A nanobody against a Ustilaginales membrane protein, swap by swap

A leucine ends the target sequence, on a short tail beyond the last helix, and the starting nanobody laid its framework against it. The rest of the site was made of helices bearing arginines, glutamines and histidines, along with a short glycine-alanine-serine loop. The target comes from Ustilaginales and belongs to the membrane-associated proteins in eicosanoid and glutathione metabolism.

The target sequence was: MSSITERAASFISRVNPLKDPGFAQNAERALHYNYGPVSILAAFAGSHLLLQHRLPMLFYGLDNNVYPRDDLRVNGEKHVASGKITPAQLRRLKRWEAAHYNAVGNLPIFIGAILSLQLAGASNRLINRVAGVYLSARAAFGVLYIAVEDPTLAWARTIAWWTGNITCIYGLVQAAKQLNHGVAAGTTAL

The starting nanobody was: EVQLVESGGGLVQTGDSLRLSCAASGSLEDYDAPAWFRQAPGKQRELVARVTANGRTTYADFAKVRFTISRDTAKQTVYLQMSSLRPEDTAVYYCAVNDEFGAYWGQGTQVTVSS

The predicted pose of the binder on its target:
């Protein structure tokens, strides 16, 4: 009986992270992992999957698989006139579409920044900071773009956009410095 | 703040080999490319070798053939293998890392090469 109870407790401890004796050590080590590639995957998932404007259009029955970019640009006013959606719903769908294309268009500078930092052999801390700030700024940008119609709050979207892109620019500058340590800084500097 | 402790220096003869060690008190993964520098009396401190987190190495011209830098991530230690030592290699050897806020140096270890 006690032997069975001990084996069950040991099993539960192995599968429950809070009961794992090494949990604190594994969590500390995870802070030092290189999250660059996973962050690129997260940015792709956010831009191409979560912000995919075709999902809400499928909900309203508006999706056209033959010419999907034309569903709102060409047919949006027709759908309002036919009563399929309200004018307010059309405006929200257009904001969602704009957020999606902006996220897709912004992805290359982030990929470039992360890959350049990896190539240069930059520290995991720097890579993780660039990735974290970018992903956070893009999440804020997407939410503000879709949810907020108020023109006086448009500055918040602009700040979020620049935060993400300045972070990528900073990452690229740091990668350039790393790649040129022996050339630009001379032999006396790190 | 990371602390760096160099060891393995000493007095050797021309042609001998030495292995210097730099033990870090923290995670080297959080810092830019660890490096070895040296400073001979009356001269400027100069880069000897650097190794990045992904294993890329950079050597000064005098070190390219005779010296090898490596790191052991399990021990958080950076090594400098010095071979075919010459009297002009006599210097204090320093281990260094940096981050976006500054550079961090060890206390140095003396290497003296006699003829």
């Amino acid at each position: 009986m006690s032997s069975i109870t001990e084996r069950a407790a040991s099993f539960i401890s192995r599968v429950n992270p809070l009961k794992d004796p090494g949990f604190a050590q594994n969590a500390e080590r995870a802070l030092h992992y290189n999250y660059g590639p996973v962050s690129i995957l997260a940015a792709f998932a956010g831009s191409h999957l979560l912000l995919q404007h075709r999902l809400p259009m499928l909900f309203y029955g508006l999706d056209n698989n033959v010419y999907p970019r034309d569903d709102l640009r060409v047919n949006g006013e027709k759908h309002v006139a036919s009563g399929k959606i309200t004018p307010a719903q059309l405006r929200r769908l257009k904001r969602w579409e704009a957020a999606h294309y902006n996220a897709v268009g912004n992805l290359p500078i982030f990929i470039g920044a992360i890959l350049s930092l990896q190539l240069a052999g930059a520290s995991n801390r720097l890579i993780n900071r660039v990735a974290g700030v970018y992903l956070s700024a893009r999440a804020a940008f997407g939410v503000l773009y879709i949810a907020v119609e108020d023109p006086t709050l448009a500055w918040a979207r602009t700040i979020a956009w620049w935060t993400g892109n300045i972070t990528c620019i900073y990452g690229l500058v740091q990668a350039a410095k790393q790649l040129n340590h022996g050339v630009a800084a001379g032999t006396t500097a790190l | 703040e990371v602390q760096l402790v160099e060891s393995g220096g000493g007095l050797v003869q021309t042609g001998d080999s030495l292995r210097l060690s730099c033990a870090a008190s923290g995670s080297l993964e959080d810092y830019d490319a660890p490096a070895w520098f040296r400073q001979a009396p009356g001269k400027q401190r100069e880069l000897v070798a650097r190794v990045t987190a992904n294993g890329r190495t950079t050597y000064a011209d005098f070190a390219k053939v005779r010296f090898t830098i490596s790191r052991d991530t399990a021990k958080q230690t950076v090594y400098l293998q010095m071979s075919s030592l010459r009297p002009e290699d006599t210097a204090v050897y320093y281990c260094a890392v940096n981050d976006e806020f500054g550079a961090y140096w060890g206390q140095g270890t003396q290497v003296t090469v006699s003829s």

Nothing here was measured: the structures were predicted, and every statement about binding was inferred from them. Residues are numbered sequentially along each chain, not by an antibody scheme.

At the start, the binder's framework residues F37 and L47 held the target's tail, T187 to L190. CDR1 reached the target's H32, N124, R125 and Q178, while CDR2 lay along Q118 to G121. In CDR3, D99 and E100 formed salt bridges with the target's R125 and R129. Each variant was built on the best design so far, the incumbent, and compared with it.

The first variant, D32N in CDR1, left predicted affinity about where it was. The binder's aspartate had hydrogen-bonded to the target's Q178. Asparagine is similar in shape but uncharged, and could in principle do likewise, but the variant's placement was too uncertain to tell. The starting design stayed the incumbent.

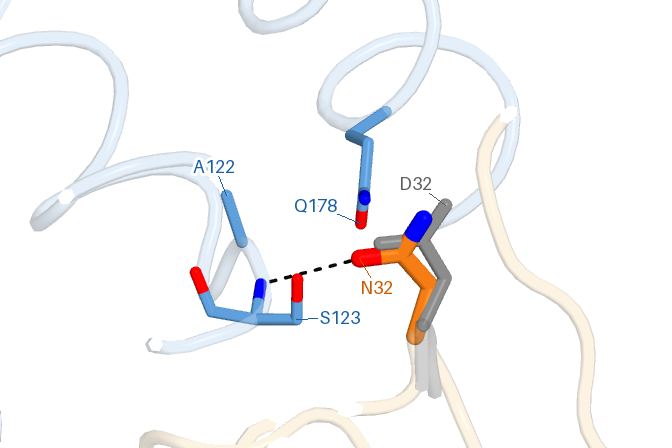
The binder's D32N swap near target A122, S123 and Q178, with the old side chain in gray, the new one in orange and target residues in blue. Throughout, dashed lines are the polar contacts of just the one model drawn; only those that persist from model to model count as bonds in the text.

Pairing S27T in CDR1 with N98L in CDR3 also made no real difference to predicted binding. The serine had rested against the target's H32, and the asparagine against its L190. Leucine would seem a natural neighbor for another leucine, but this complex could not be modelled reliably, and neither swap was kept.

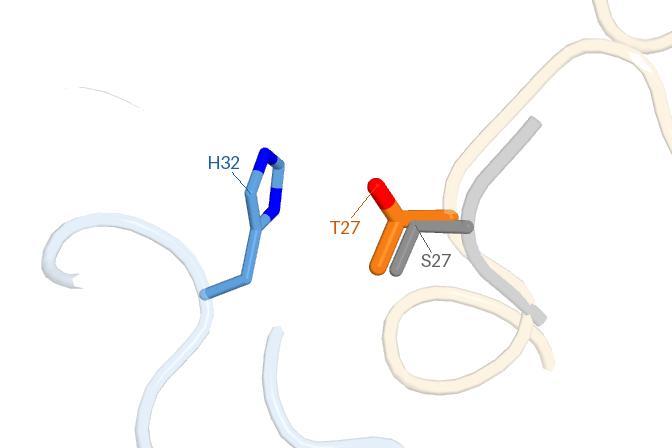
The binder's S27T swap beside target H32.

With A53N in CDR2, predicted affinity rose. Alanine had only grazed the target's G121 and A122. Asparagine hydrogen-bonded to the backbone of A122, and its own backbone bonded to that of G121. A loop of such small residues leaves its main chain accessible, which probably suits an amide able to both donate and accept hydrogen bonds. Although the binder's R50 lost its bond to the backbone of target A189, this variant became the incumbent.

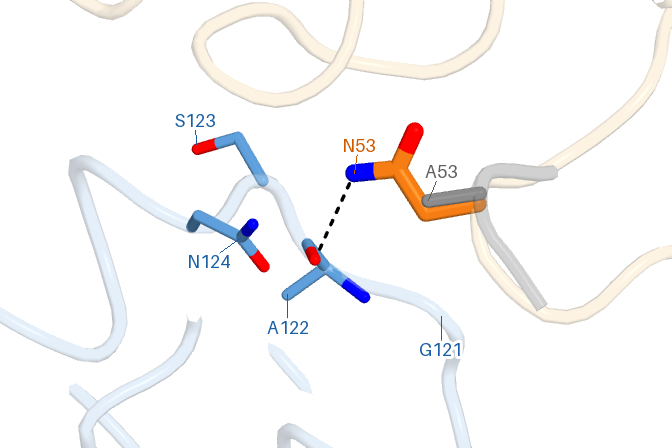
The binder's A53N swap beside target G121, A122, S123 and N124.

Next came P34I in CDR1, and the modelled interaction got much stronger. Neither proline nor isoleucine made a lasting contact with the target, so direct contacts do not explain it. Elsewhere, the binder's R50 gained a hydrogen bond to the target's Q178, D32 now bonded to Q178 through its backbone instead of its side chain, and N53 settled against A122, while W105 left the target's L190. Proline restricts the backbone, and replacing it may have let the binder's loops seat differently. I34 was carried forward.

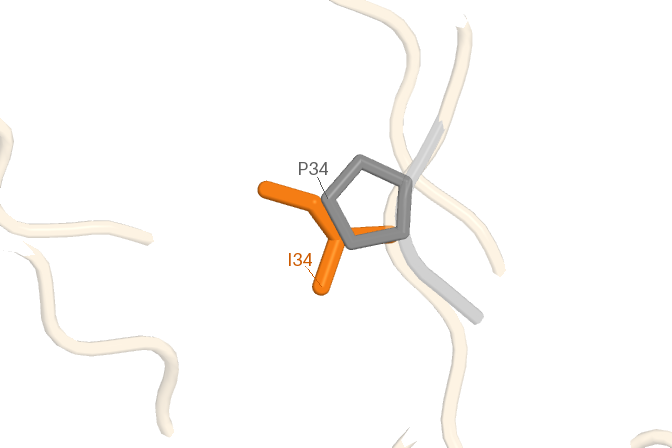
The binder's P34I swap, with no target residue close enough to be drawn.

Shortening a CDR1 acid with E29D had little effect on predicted affinity. Both residues lay against the target's N124 and made the same backbone-to-backbone hydrogen bond with it. A main-chain bond need not depend on side-chain length, which may explain the tolerance. The incumbent kept E29.

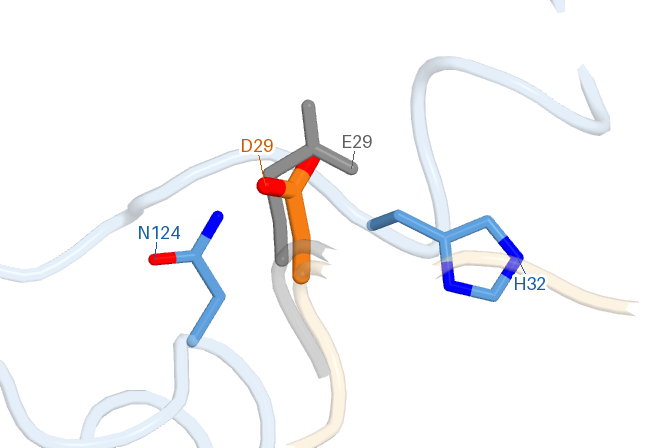
The binder's E29D swap near target H32 and N124.

The variant combining S27D and Y31L, both in CDR1, was predicted to bind far more weakly. The new aspartate hydrogen-bonded to the target's H32 but brought a negative charge close to the target's E28. Leucine, like the tyrosine before it, only brushed S123. The binder's E29 lost its hold on N124 and L47 no longer nestled against T187, though A103 picked up L190. Charge repulsion is a plausible cause, but so is losing an aromatic ring that may have supported the loop, and the two cannot be separated here. Both swaps were dropped.

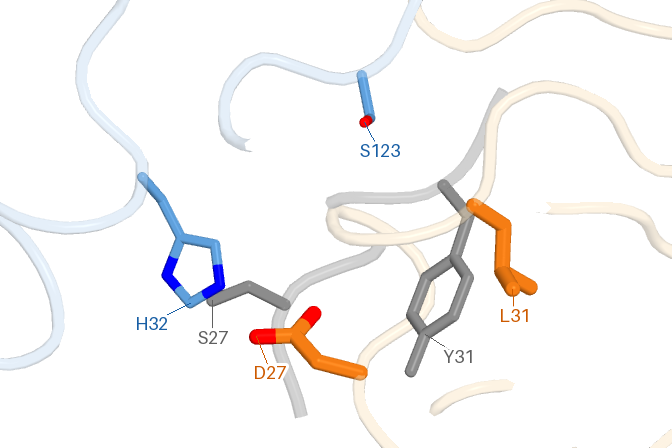
The binder's S27D and Y31L swaps, with target H32 and S123.

N53G, back in CDR2, brought a large predicted loss. In the incumbent, this asparagine hydrogen-bonded to the target's G121, A122 and N124 and fitted against A122 and S123. With glycine, no trustworthy arrangement of the complex emerged. Removing the side chain presumably cost its bonds and made the binder's loop more flexible as well. N53 stayed.

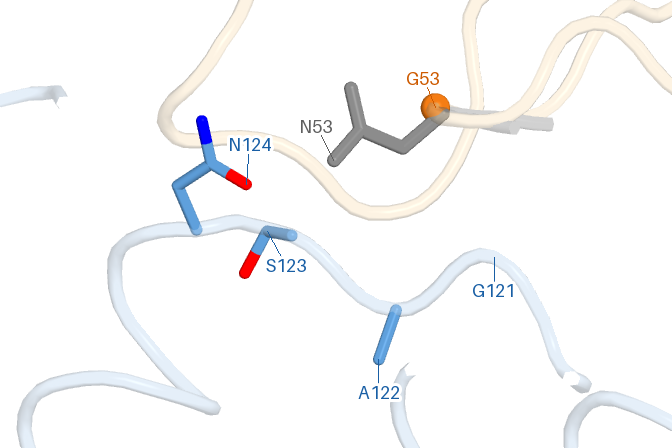
The binder's N53G swap beside target G121, A122, S123 and N124.

For F101Y in CDR3, the modelled interaction was essentially unchanged. Either ring made only glancing contact with the target's R129, and the added hydroxyl found no partner on the target. Phenylalanine was retained.

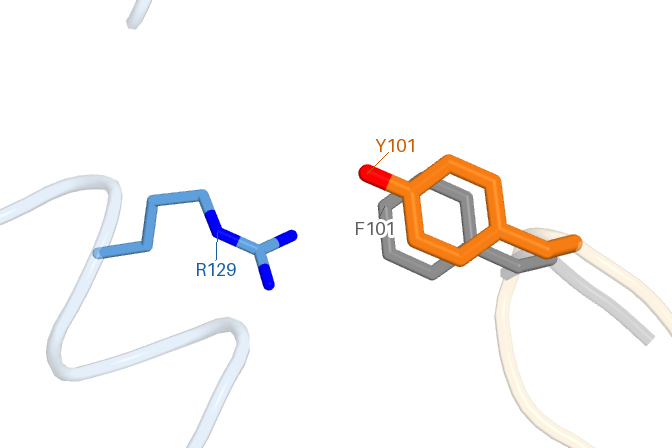
The binder's F101Y swap beside target R129.

Putting D32N in CDR1 together with R56Q in CDR2 neither raised nor lowered predicted affinity appreciably. At position 32, asparagine kept the bonds to the target's S123 backbone and to Q178. It gave up the one to the S123 side chain but lay more closely against Q178. At position 56, arginine had bonded to the backbone of target A120 and Q178, whereas the shorter glutamine reached the backbone of L119. These exchanges may have roughly balanced, and the incumbent stood.

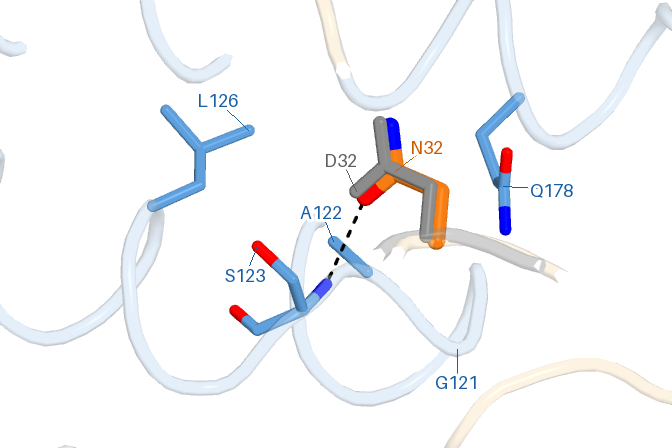
The binder's D32N swap among target G121, A122, S123, L126 and Q178.

D32N alone, now on the incumbent carrying I34 and N53, was likewise predicted to leave binding about the same. The asparagine made the same contacts with the target's S123 and Q178 as in the double swap. This suggests that the position did not need a charge, and that R56Q had been roughly neutral too. D32 remained.

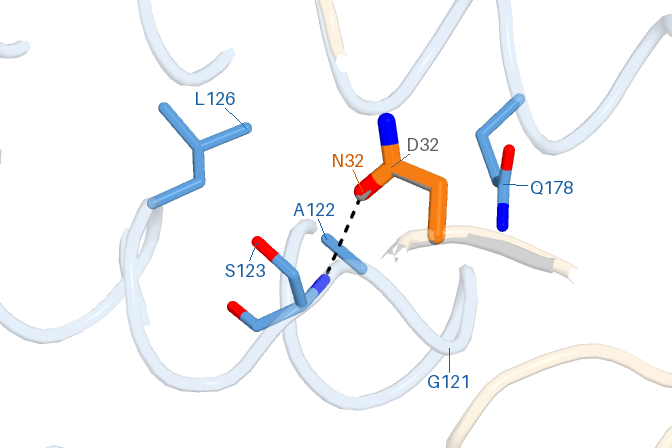
The binder's D32N swap on its own, with target G121, A122, S123, L126 and Q178.

When E100G was made in CDR3, predicted affinity fell. The glutamate's salt bridge with the target's R129 disappeared, and glycine scarcely reached the nearby Y170. The binder's F101 gained contact with the target's R125, but that apparently did not make up for the missing charge pair. The swap was set aside.

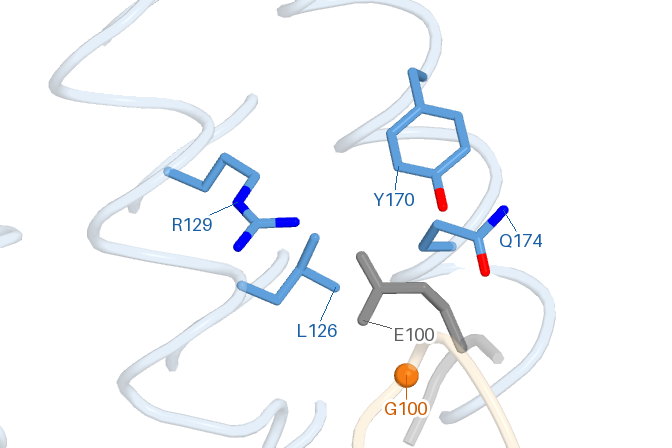
The binder's E100G swap near target L126, R129, Y170 and Q174.

D30Y in CDR1 was predicted to impair binding severely. Aspartate had hydrogen-bonded to the target's H32 and formed a salt bridge with R125. Tyrosine still leaned on both residues but made neither polar interaction. The binder's E29 and N53 also lost close contact with target N124 and A122, respectively. The spot seems to call for a compact acid, and D30 was kept.

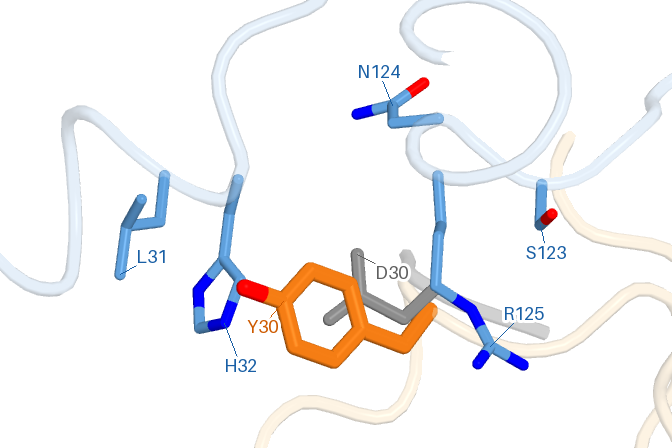
The binder's D30Y swap among target L31, H32, S123, N124 and R125.

S27H in CDR1 and E100D in CDR3 together gave a predicted gain. Histidine stayed against the target's H32, as serine had, and added a hydrogen bond to E28, a chemically better match for that acid than the aspartate tried earlier. At position 100, the shorter acid kept the salt bridge with the target's R129 while also hydrogen-bonding to Y170 and lying against it. The binder's E29 gained contact with H32 as well. Either swap or both could be responsible, and the pair went into the new incumbent.

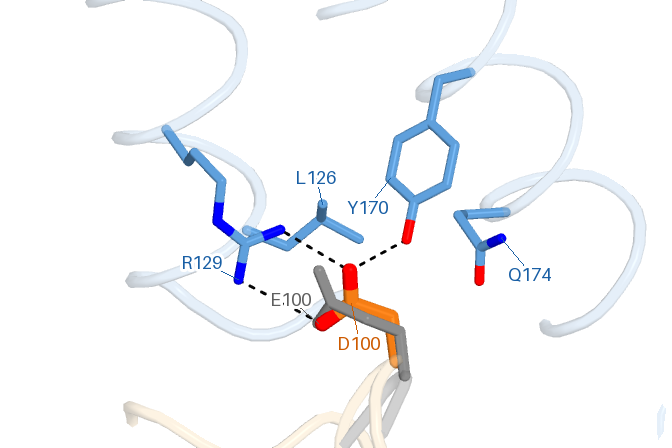
The binder's E100D swap near target L126, R129, Y170 and Q174.

With D100F, the modelled interaction got weaker. An aromatic ring might have stacked against the target's R129 or Y170, but it hardly met either. The salt bridge and hydrogen bond were gone, and the binder's F101 slipped away from R129. Glycine and phenylalanine differ greatly in size, so their shared lack of charge is the likeliest reason both fell short. D100 stayed.

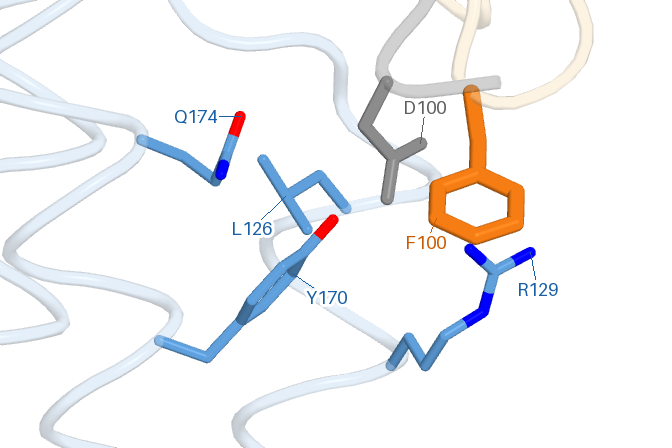
The binder's D100F swap near target L126, R129, Y170 and Q174.

Turning the CDR2 amide into an acid with N53D made predicted affinity fall steeply. Asparagine had been bonded along the target's G121 to N124 stretch, but the aspartate variant could not be placed with confidence, so any explanation is tentative. Aspartate's side chain cannot donate a hydrogen bond, and it would put a negative charge near the loop's backbone carbonyls. The incumbent was retained.

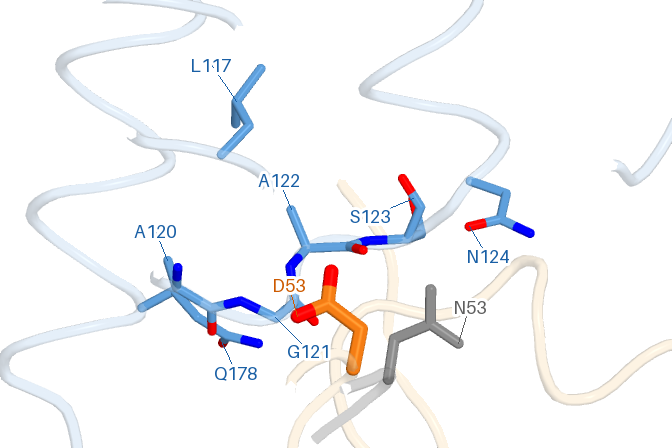
The binder's N53D swap, laid onto the earlier design's pose, with target L117, A120, G121, A122, S123, N124 and Q178.

The best design overall carried S27H, P34I, A53N and E100D. Its interface was modelled with confidence, and it was predicted to bind far more tightly than the starting nanobody.

Its sequence was: EVQLVESGGGLVQTGDSLRLSCAASGHLEDYDAIAWFRQAPGKQRELVARVTNNGRTTYADFAKVRFTISRDTAKQTVYLQMSSLRPEDTAVYYCAVNDDFGAYWGQGTQVTVSS

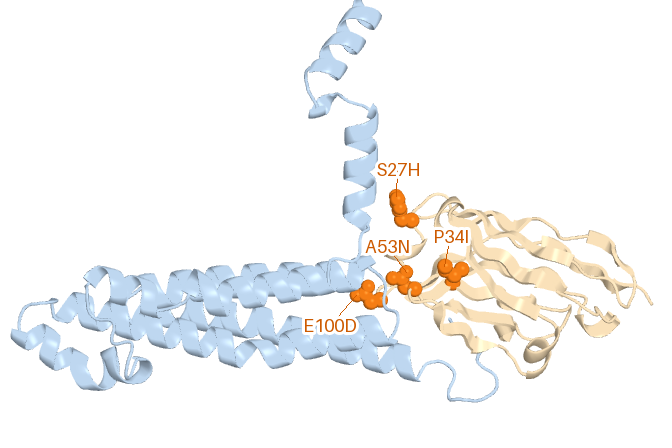
The whole final complex, with the target in pale blue, the binder in pale orange and the side chains that differ from the start as orange spheres.

So what did this target want from a binder? The predictions favored a neutral amide at binder position 53, bonded along the target's G121 to N124 stretch. They favored acids facing the target's arginines: aspartate at 30, by H32 and R125, and an acid at 100, by R129 and Y170. Isoleucine was strongly preferred to proline at 34, probably through an indirect effect. Histidine at 27 suited the target's E28 and H32, although it was only tested together with the shortening of the acid at 100.

Other parts of the interface were never varied, so their support comes from modelled contacts alone. These were the binder's D99 against R125, R50 against Q178, T52 and N54 by G121, and the framework's F37 and L47 on the tail. Positions 29, 32, 56 and 101 tolerated the polar or conservative swaps tried. The predictions argued against glycine or aspartate at 53, against tyrosine at 30, and against giving up the acid at 100. Less certainly, they also argued against placing an acid beside the target's E28 or removing the binder's tyrosine at 31.